Q: The target is a bacterial DUF4180 domain-containing protein: MEIIEHSLKGIKVAEVISNEIIIQNLEDAIDLMGNIYYQGFDKLILYQKNITADFFDLKTKLAGDILQKFAQYQLPLIIIGDFSIYSSKSLNDFIYESNQGRQVRFQSSLNEALNVL

The starting minibinder is: MRRLSREERRERVKRRYERLAEQAEALLESMRRVRRELSGEERERRLERIGRGFDLIMEAMEFIVASLDPPDAEEARRRGRELRRRAEELRR

The two are predicted to dock like this:
């Protein structure tokens, strides 16, 4: 796992780069968040491919559990990926509503992610 | 990547716990430094940020305790209580 730092407007953003699943469950998310906080980052960028597919199946409740921790610890999260591949109405509604706020956002590219910081 | 044996997984979990404990110690030292060197609003903002990181690392350590053998789990719980107590003193 590699972390690329982006510094924008006095804000340090961590972009996690990996060929592996980084978040498989809640424990993994909490571990990553701790590492990101320890290194002094203010926001986190993750790629869809590094998150277990179960996250995007709302019936598992994994997304709710994980994103509640990001909110609890006030660590804004941006997930980069292709979300047009999902047909679930509940997931699409969730993504749309999340993108109206600042806590978690779903973006299609790094450039878009950096523009909403 | 080859699958890890049961013993290798236990050792990896124990090393991971030890790294988190070291990070928690480092954050306590950061709190001490911030209290000593900063003041006013900047100090409070920095302490709140460090405190959130500390709390998160403590939660990560709690997840690992369930995977430790009983003697190590008991030691880990004792150390966690000590770390939290020290953090409470620094956050007053």
């Amino acid at each position: 796992m590699e972390i690329i730092e982006h510094s924008l407007k006095g804000i340090k953003v961590a972009e996690v780069i990996s060929n592996e699943i980084i978040i498989q469950n809640l424990e993994d998310a909490i571990d990553l968040m701790g590492n990101i906080y320890y290194q002094g980052f203010d926001k986190l960028i993750l790629y869809q491919k590094n998150i277990t597919a179960d996250f995007f199946d709302l019936k598992t409740k994994l997304a709710g559990d994980i994103l509640q921790k990001f909110a609890q610890y006030q660590l804004p999260l941006i997930i980069i990926g292709d979300f047009s591949i999902y047909s679930s109405k509940s997931l699409n509604d969730f993504i749309y509503e999340s993108n109206q706020g600042r806590q978690v956002r779903f973006q299609s590219s790094l450039n878009e992610a950096l523009n909403v910081l | 990547m080859r699958r890890l044996s049961r013993e290798e997984r236990r050792e990896r979990v124990k090393r991971r716990y030890e790294r988190l404990a070291e990070q928690a110690e480092a954050l306590l030292e950061s709190m001490r430094r911030v209290r000593r060197e900063l003041s006013g609003e900047e100090r409070e903002r920095r302490l709140e940020r460090i405190g959130r990181g500390f709390d998160l690392i403590m939660e990560a350590m709690e997840f690992i305790v369930a995977s430790l053998d009983p003697p190590d789990a008991e030691e880990a719980r004792r150390r966690g209580r000590e770390l939290r107590r020290r953090a409470e003193e620094l956050r007053r």

A: Every structure and change in binding here is predicted, not measured.

Q: Is Phe63→Leu in the binder a favourable change for binding the target?

A: It is predicted to be neutral, so the starting sequence remains the working design. In the binder's second helix, Phe63 lies against the target's Leu26, Glu27 and Ile30. The smaller leucine keeps only Glu27, while binder Arg49 picks up target Gly40. The full aromatic ring seems dispensable.

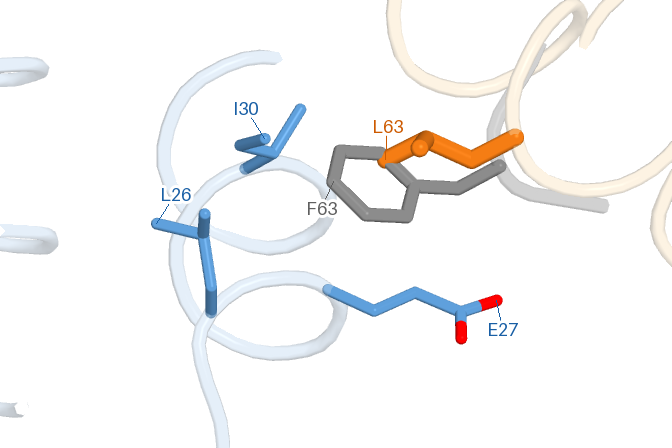
Phe63→Leu beside target Leu26, Glu27 and Ile30, with the old side chain gray, the new one orange and target residues blue. In every panel, a dashed line is a polar contact in that particular model; the description keeps to bonds found in a majority of the models.

Q: Does Leu20→Ser/Leu27→Lys/Arg49→Glu/Arg52→Gln weaken or strengthen binding?

A: It greatly weakens predicted binding, and the mutant has no reliable placement. In the working design, Leu27 rests on target Tyr38, Arg49 forms a salt bridge with target Asp42, and Arg52 lies against target Tyr37, Tyr73 and Gln74. Glutamate at 49 could repel Asp42, but the four mutations cannot be judged separately.

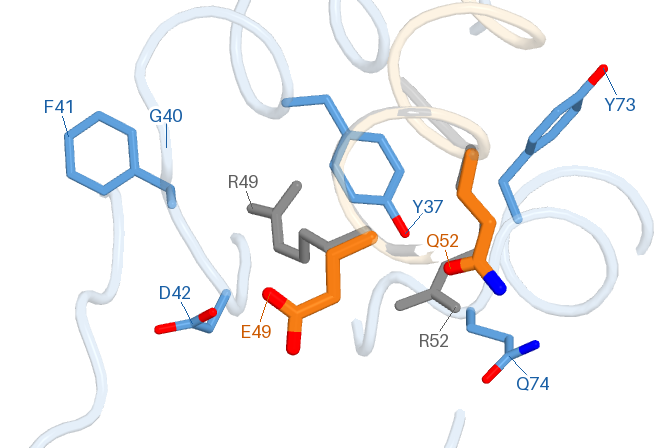
Arg49→Glu/Arg52→Gln laid onto the earlier pose, near target Tyr37, Asp42, Tyr73 and Gln74.

Q: Does the Glu59→Arg mutant retain, exceed or fall short of the working design's binding?

A: It is predicted to fall short. Binder Glu59 touches the target's Ile30, pairs with its Lys69 and hydrogen-bonds to its Tyr73. Arginine keeps only the Tyr73 bond, and its positive charge probably sits poorly beside that lysine.

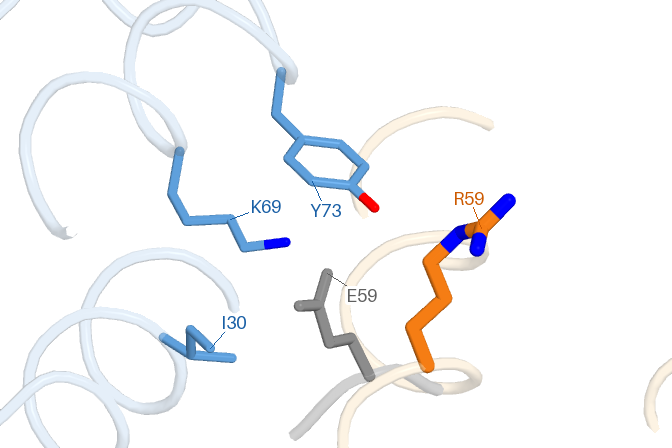
Glu59→Arg with target Ile30, Lys69 and Tyr73.

Q: Does Leu27→Ile strengthen or weaken the complex?

A: It weakens the modelled complex. Either side chain reaches target Tyr38 from the binder's first helix, but with isoleucine the binder shifts. Some new contacts form, while its Gln23 leaves target Tyr38 and its Arg52 loses a hydrogen bond to target Tyr37. Branching nearer the backbone may spoil the fit.

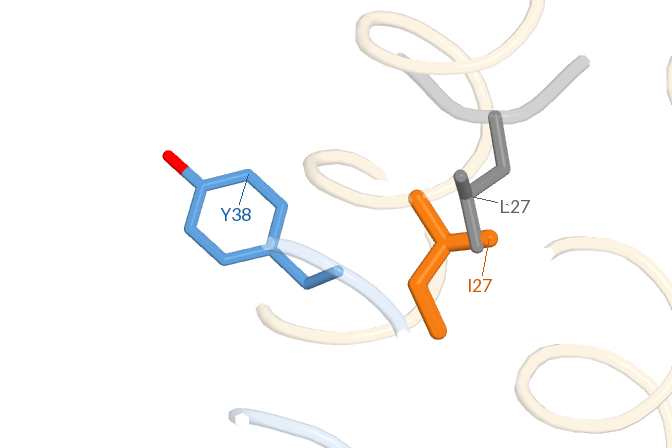
Leu27→Ile beside target Tyr38.

Q: Is the Leu20→Glu version a better binder than the working design?

A: No, it is predicted to be far poorer. Binder Leu20 only grazes target Asp31, but glutamate brings a negative charge close to that aspartate. Repulsion is the likely cause, so even a marginal position can restrict the choice of side chain.

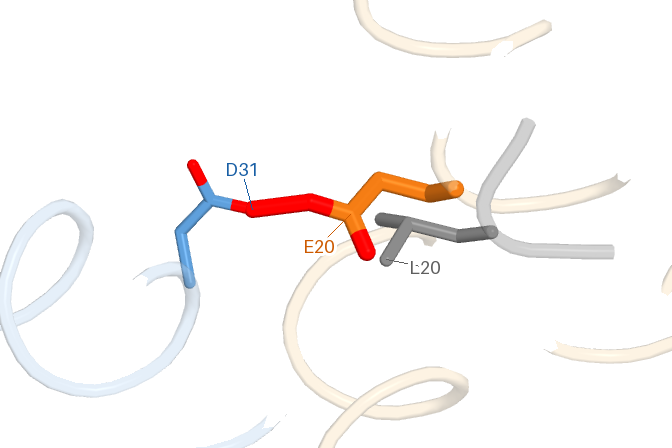
Leu20→Glu beside target Asp31.

Q: Is Glu59→Gln favourable for binding?

A: Yes, the predicted gain is large, and this becomes the working design. Glutamine replaces the salt bridge to target Lys69 with a hydrogen bond and keeps the bond to target Tyr73. Contact with target Ile30 goes, as does binder Arg16's salt bridge to target Glu27. These contacts do not explain the gain, though a neutral amide may be easier to withdraw from water than a carboxylate.

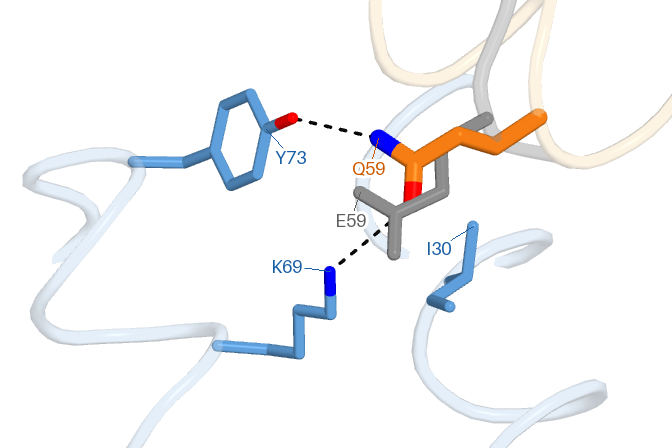
Glu59→Gln with target Ile30, Lys69 and Tyr73.

Q: Does Arg49→Met/Arg52→Glu/Ala60→Arg/Phe63→Trp weaken or strengthen binding?

A: It sharply weakens computed binding, leaving no convincing bound arrangement. The binder gives up the arginines that engage target Tyr37, Asp42 and Tyr73, and adds bulk at 60 and 63, near target Ile30. Lost contacts, crowding or both could be responsible.

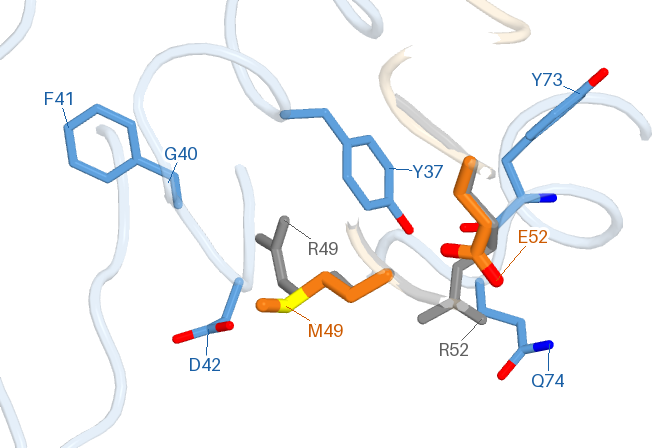
Arg49→Met/Arg52→Glu laid onto the earlier pose, near target Tyr37, Asp42, Tyr73 and Gln74.

Q: Does Arg16→Lys retain, exceed or fall short of the working design's binding?

A: It falls far short in the prediction. Arg16, in the binder's first helix, forms a salt bridge with target Asp31, whereas lysine pairs with target Asp28 instead. Positive charge alone appears insufficient; arginine's reach and broad, flat tip may be what suits Asp31.

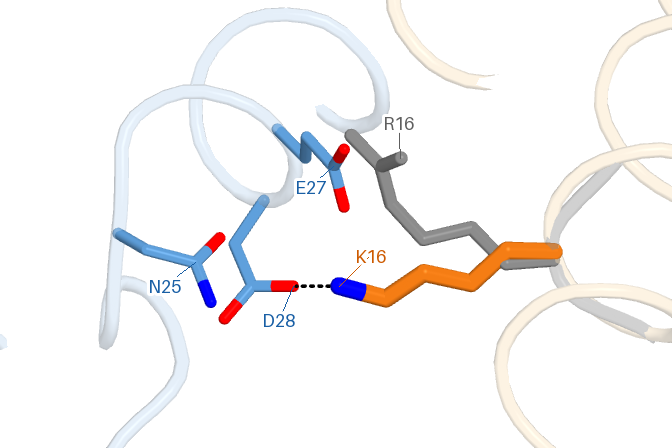
Arg16→Lys, with the old binder laid onto the new pose, near target Asn25, Glu27 and Asp28.

Q: Does Gln23→Met/Glu48→Ala/Arg52→Ser/Gly53→Ile strengthen or weaken the complex?

A: It is expected to weaken it severely, and where the mutant would sit is unclear. In the working design, Gln23 lies against target Tyr38, and Gly53 just brushes target Tyr37. Isoleucine might crowd that ring, and serine probably cannot cover target Tyr37, Tyr73 and Gln74 as Arg52 does, but neither effect is isolated.

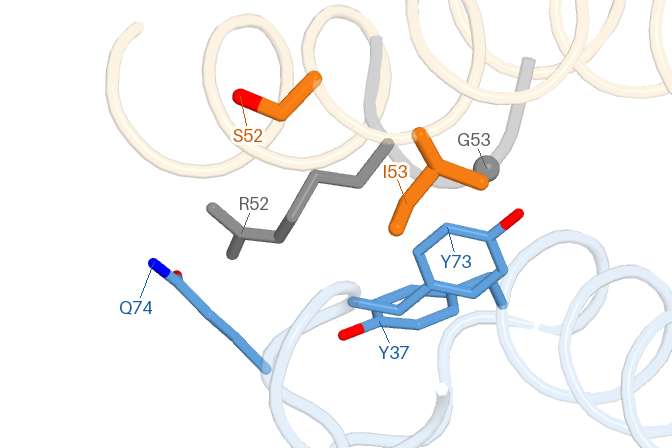
Arg52→Ser/Gly53→Ile with target Tyr37, Tyr73 and Gln74.

Q: Is the Ala60→Thr version a better binder?

A: No, it is computed to be much poorer, with no dependable placement on the target. Binder Ala60 sits just within reach of target Ile30 and Asp31. Its light contact may conceal a tight space with no room for a branched side chain.

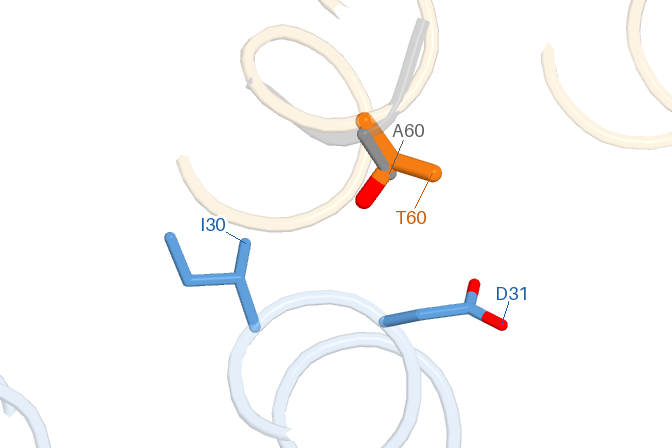
Ala60→Thr laid onto the earlier pose, beside target Ile30 and Asp31.

Q: Is Arg52→Phe a favourable change?

A: Yes, predicted binding improves, and Phe52 joins Gln59 in the working design. Binder Arg52 hydrogen-bonds to the target's Tyr37 and the backbone of its Tyr73. Phenylalanine forfeits both bonds but still nestles against target Tyr37, Tyr73 and Gln74, while binder Arg49 trades its bond to target Phe41's backbone for one to Tyr37. The tyrosines plausibly suit an aromatic neighbour better than a flexible, charged one.

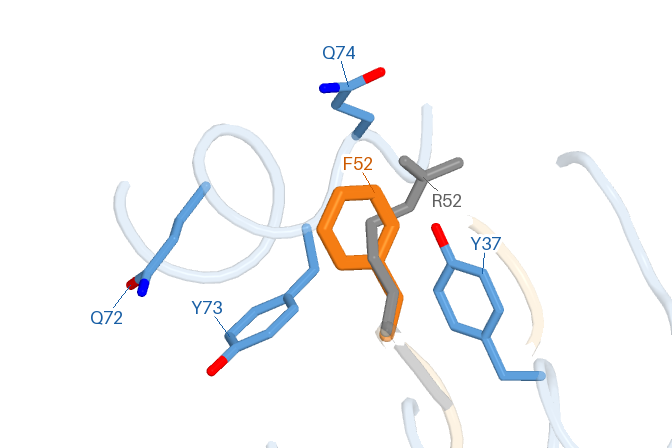
Arg52→Phe with target Tyr37, Gln72, Tyr73 and Gln74.

Q: Does Phe63→Ala weaken or strengthen binding?

A: It weakens modelled binding. Binder Phe63 rests on target Glu27 and Ile30, while alanine makes no lasting contact. The binder also shifts, and its Arg49 leaves target Tyr37. Since leucine is tolerated in the starting design, this position seems to need some bulk, though not necessarily a ring.

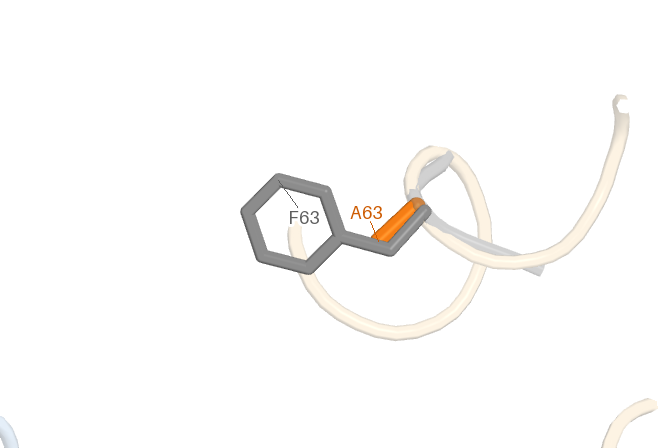
Phe63→Ala, with the old binder laid onto the new pose.

Q: Does Glu48→Lys/Ile57→Thr/Gln59→Glu/Phe63→Leu retain, exceed or fall short of the working design's binding?

A: It is predicted to exceed it, and all four mutations are carried forward. Lys48 hydrogen-bonds to target Gln74, which glutamate hardly reaches. Glu59 restores the salt bridge to target Lys69, and both bonds to and leans on target Tyr73. Thr57 draws back from target Gly34, and Leu63 keeps target Glu27 but not Ile30.

The binder's first helix also gains salt bridges from Arg16 to target Asp28 and from Arg19 to target Asp31, plus a hydrogen bond from Gln23 to target Asn35. No single mutation can take the credit, and the others may simply outweigh a cost of restoring glutamate.

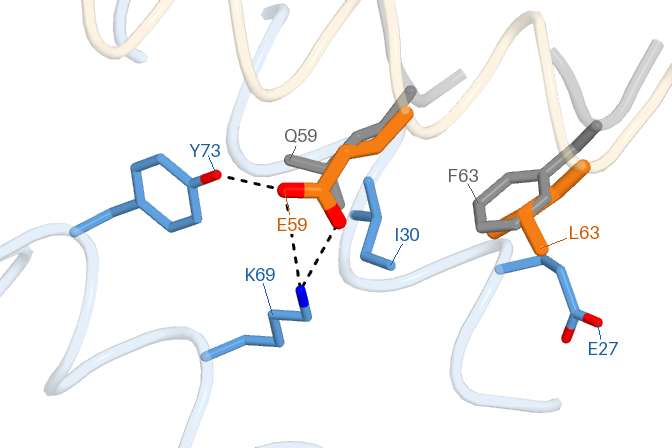
Gln59→Glu/Phe63→Leu with target Glu27, Ile30, Lys69 and Tyr73.

Q: Does Arg77→Leu strengthen or weaken the complex?

A: It does neither in the prediction, so Arg77 stays. This position is in the binder's third helix, and neither side chain keeps contact with the target, which probably explains the indifference.

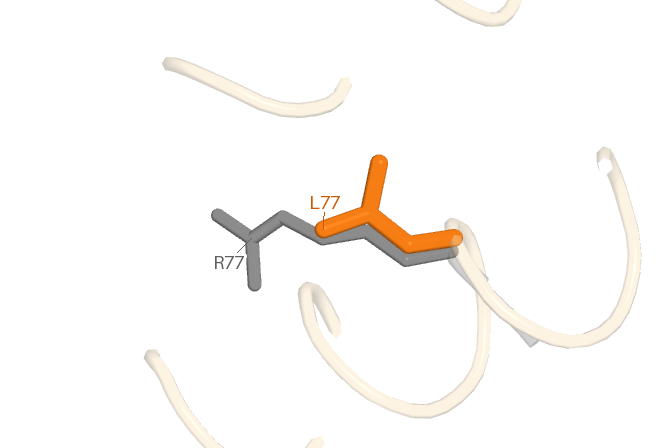
Arg77→Leu on the binder.

Q: Is the Leu56→Glu version a better binder than the working design?

A: No, it is predicted to be far poorer, and no credible complex emerges. Binder Leu56 sits among target Met33, Gly34, Tyr37 and Tyr73. Burying a charge in this largely nonpolar patch is likely to be costly.

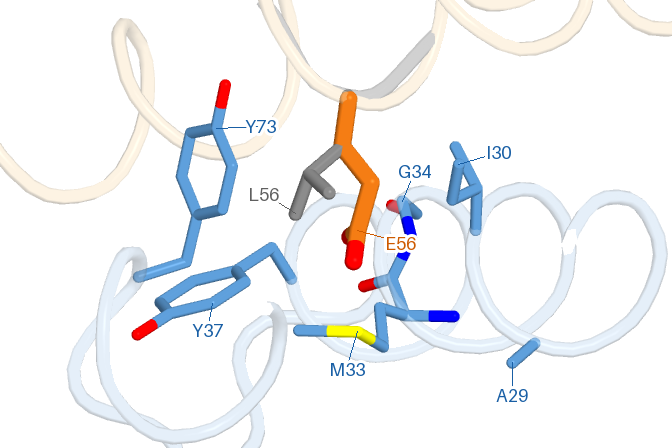
Leu56→Glu laid onto the earlier pose, near target Met33, Gly34, Tyr37 and Tyr73.

Q: Is Leu27→Tyr/Gly53→Phe/Ala60→Lys/Leu63→Arg favourable for binding?

A: No, it is computed to be strongly unfavourable, and the mutant's placement is uncertain. Every replacement is larger than the original. Binder Gly53 skims target Gly34 and Tyr37, and Ala60 now rests on target Asp31, so crowding is plausible, though the blame cannot be assigned to one position.

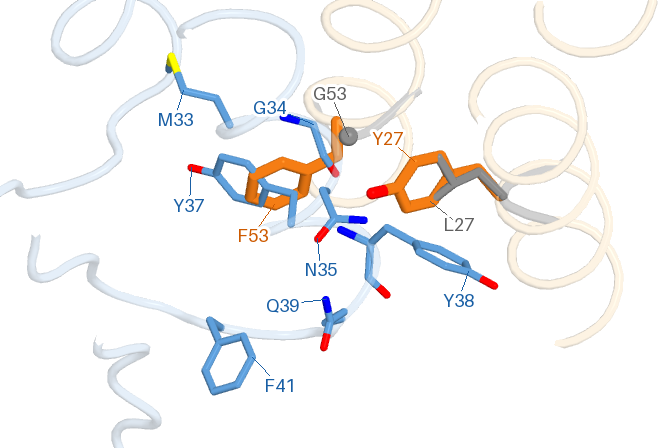
Leu27→Tyr/Gly53→Phe laid onto the earlier pose, near target Gly34, Tyr37 and Tyr38.

Q: Does Arg19→Lys/Leu20→Phe/Leu56→Met/Leu63→Ala weaken or strengthen binding?

A: It greatly weakens predicted binding. Lys19 keeps the salt bridge to target Asp31, Phe20 spreads over target Glu27, Ile30 and Asp31, and Met56 exchanges target Gly34 for Ile30. However, Ala63 loses target Glu27 and the binder shifts, breaking its Arg16 salt bridges and the bond from Gln23 to target Asn35. The added packing apparently fails to compensate, whichever mutations cause the shift.

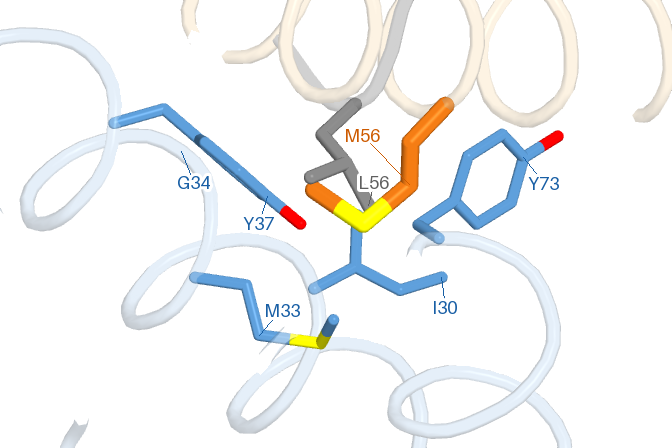
Leu56→Met with target Ile30, Met33, Gly34, Tyr37 and Tyr73.

Q: Does Leu27→Tyr alone retain, exceed or fall short of the working design's binding?

A: It is expected to fall far short. Tyrosine still lies against target Tyr38 and adds a hydrogen bond to its backbone. Yet binder Gln23 and Lys48 lose their bonds to target Asn35 and Gln74, and Ala60 lifts off target Asp31. The larger ring may gain a local bond at the expense of the wider fit.

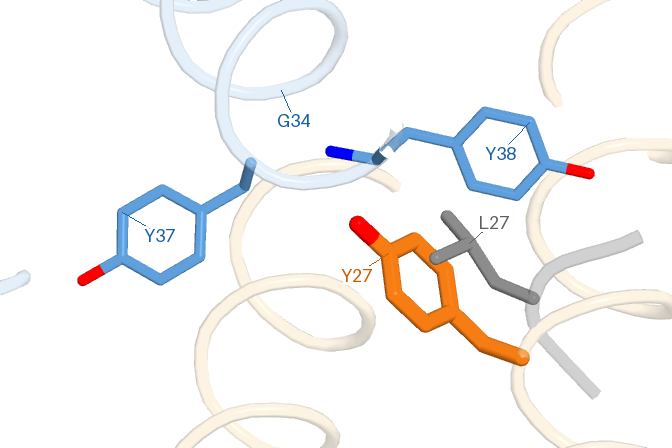
Leu27→Tyr with target Gly34, Tyr37 and Tyr38.

Q: Does Ala26→Gly strengthen or weaken the complex?

A: Neither; modelled binding is about the same, and Ala26 stays. The binder's alanine meets target Tyr38, which glycine scarcely reaches, so that methyl contact seems to contribute little.

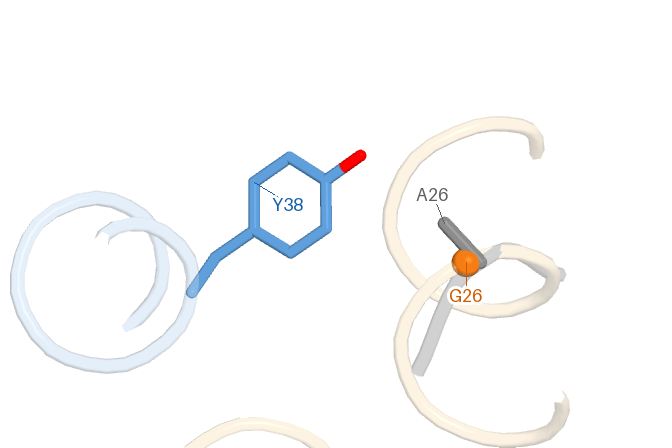
Ala26→Gly beside target Tyr38.

Q: Which design comes out best overall?

A: The one carrying Glu48→Lys/Arg52→Phe/Ile57→Thr/Phe63→Leu, with position 59 back at glutamate. It is predicted to bind far better than the start, and its interface is modelled with confidence.

Its sequence is: MRRLSREERRERVKRRYERLAEQAEALLESMRRVRRELSGEERERRLKRIGFGFDLTMEAMELIVASLDPPDAEEARRRGRELRRRAEELRR

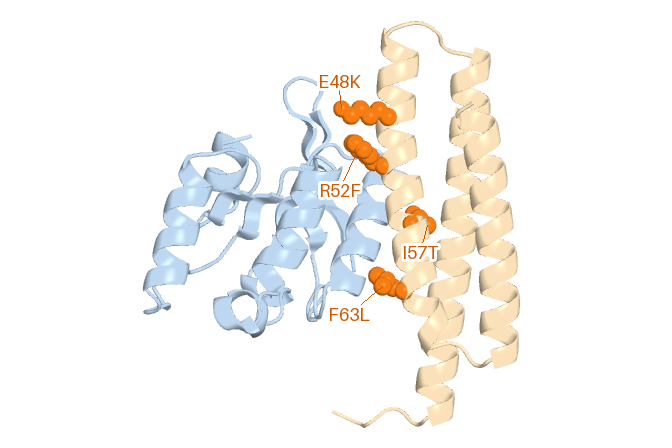
The whole final complex, with the target pale blue, the binder pale orange and side chains that differ from the start as orange spheres.

Q: What does this target want from a binder?

A: The predictions favour a nonpolar centre presented by two helices. Binder Leu56 and an aromatic Phe52 cover target Tyr37 and Tyr73, while Leu27 suits target Tyr38 better than isoleucine or tyrosine does. Leucine appears large enough at binder position 63.

Around that centre, they favour positive partners for the target's aspartates: binder Arg16 for Asp28 and Asp31, Arg19 for Asp31, and Arg49 for Asp42. Of these, only Arg16 is examined alone, and lysine is a poor substitute. Binder Gln23 and Lys48 add hydrogen bonds to target Asn35 and Gln74. Binder position 59 suits a polar partner for target Lys69 and Tyr73: glutamine wins as a single mutation, though the best combination carries glutamate.

On the binder, the predictions argue against glutamate at 20 or 56, arginine at 59, alanine at 63 and enlarging Ala60. They also lean towards keeping Gly53, although that evidence comes only from combined mutations.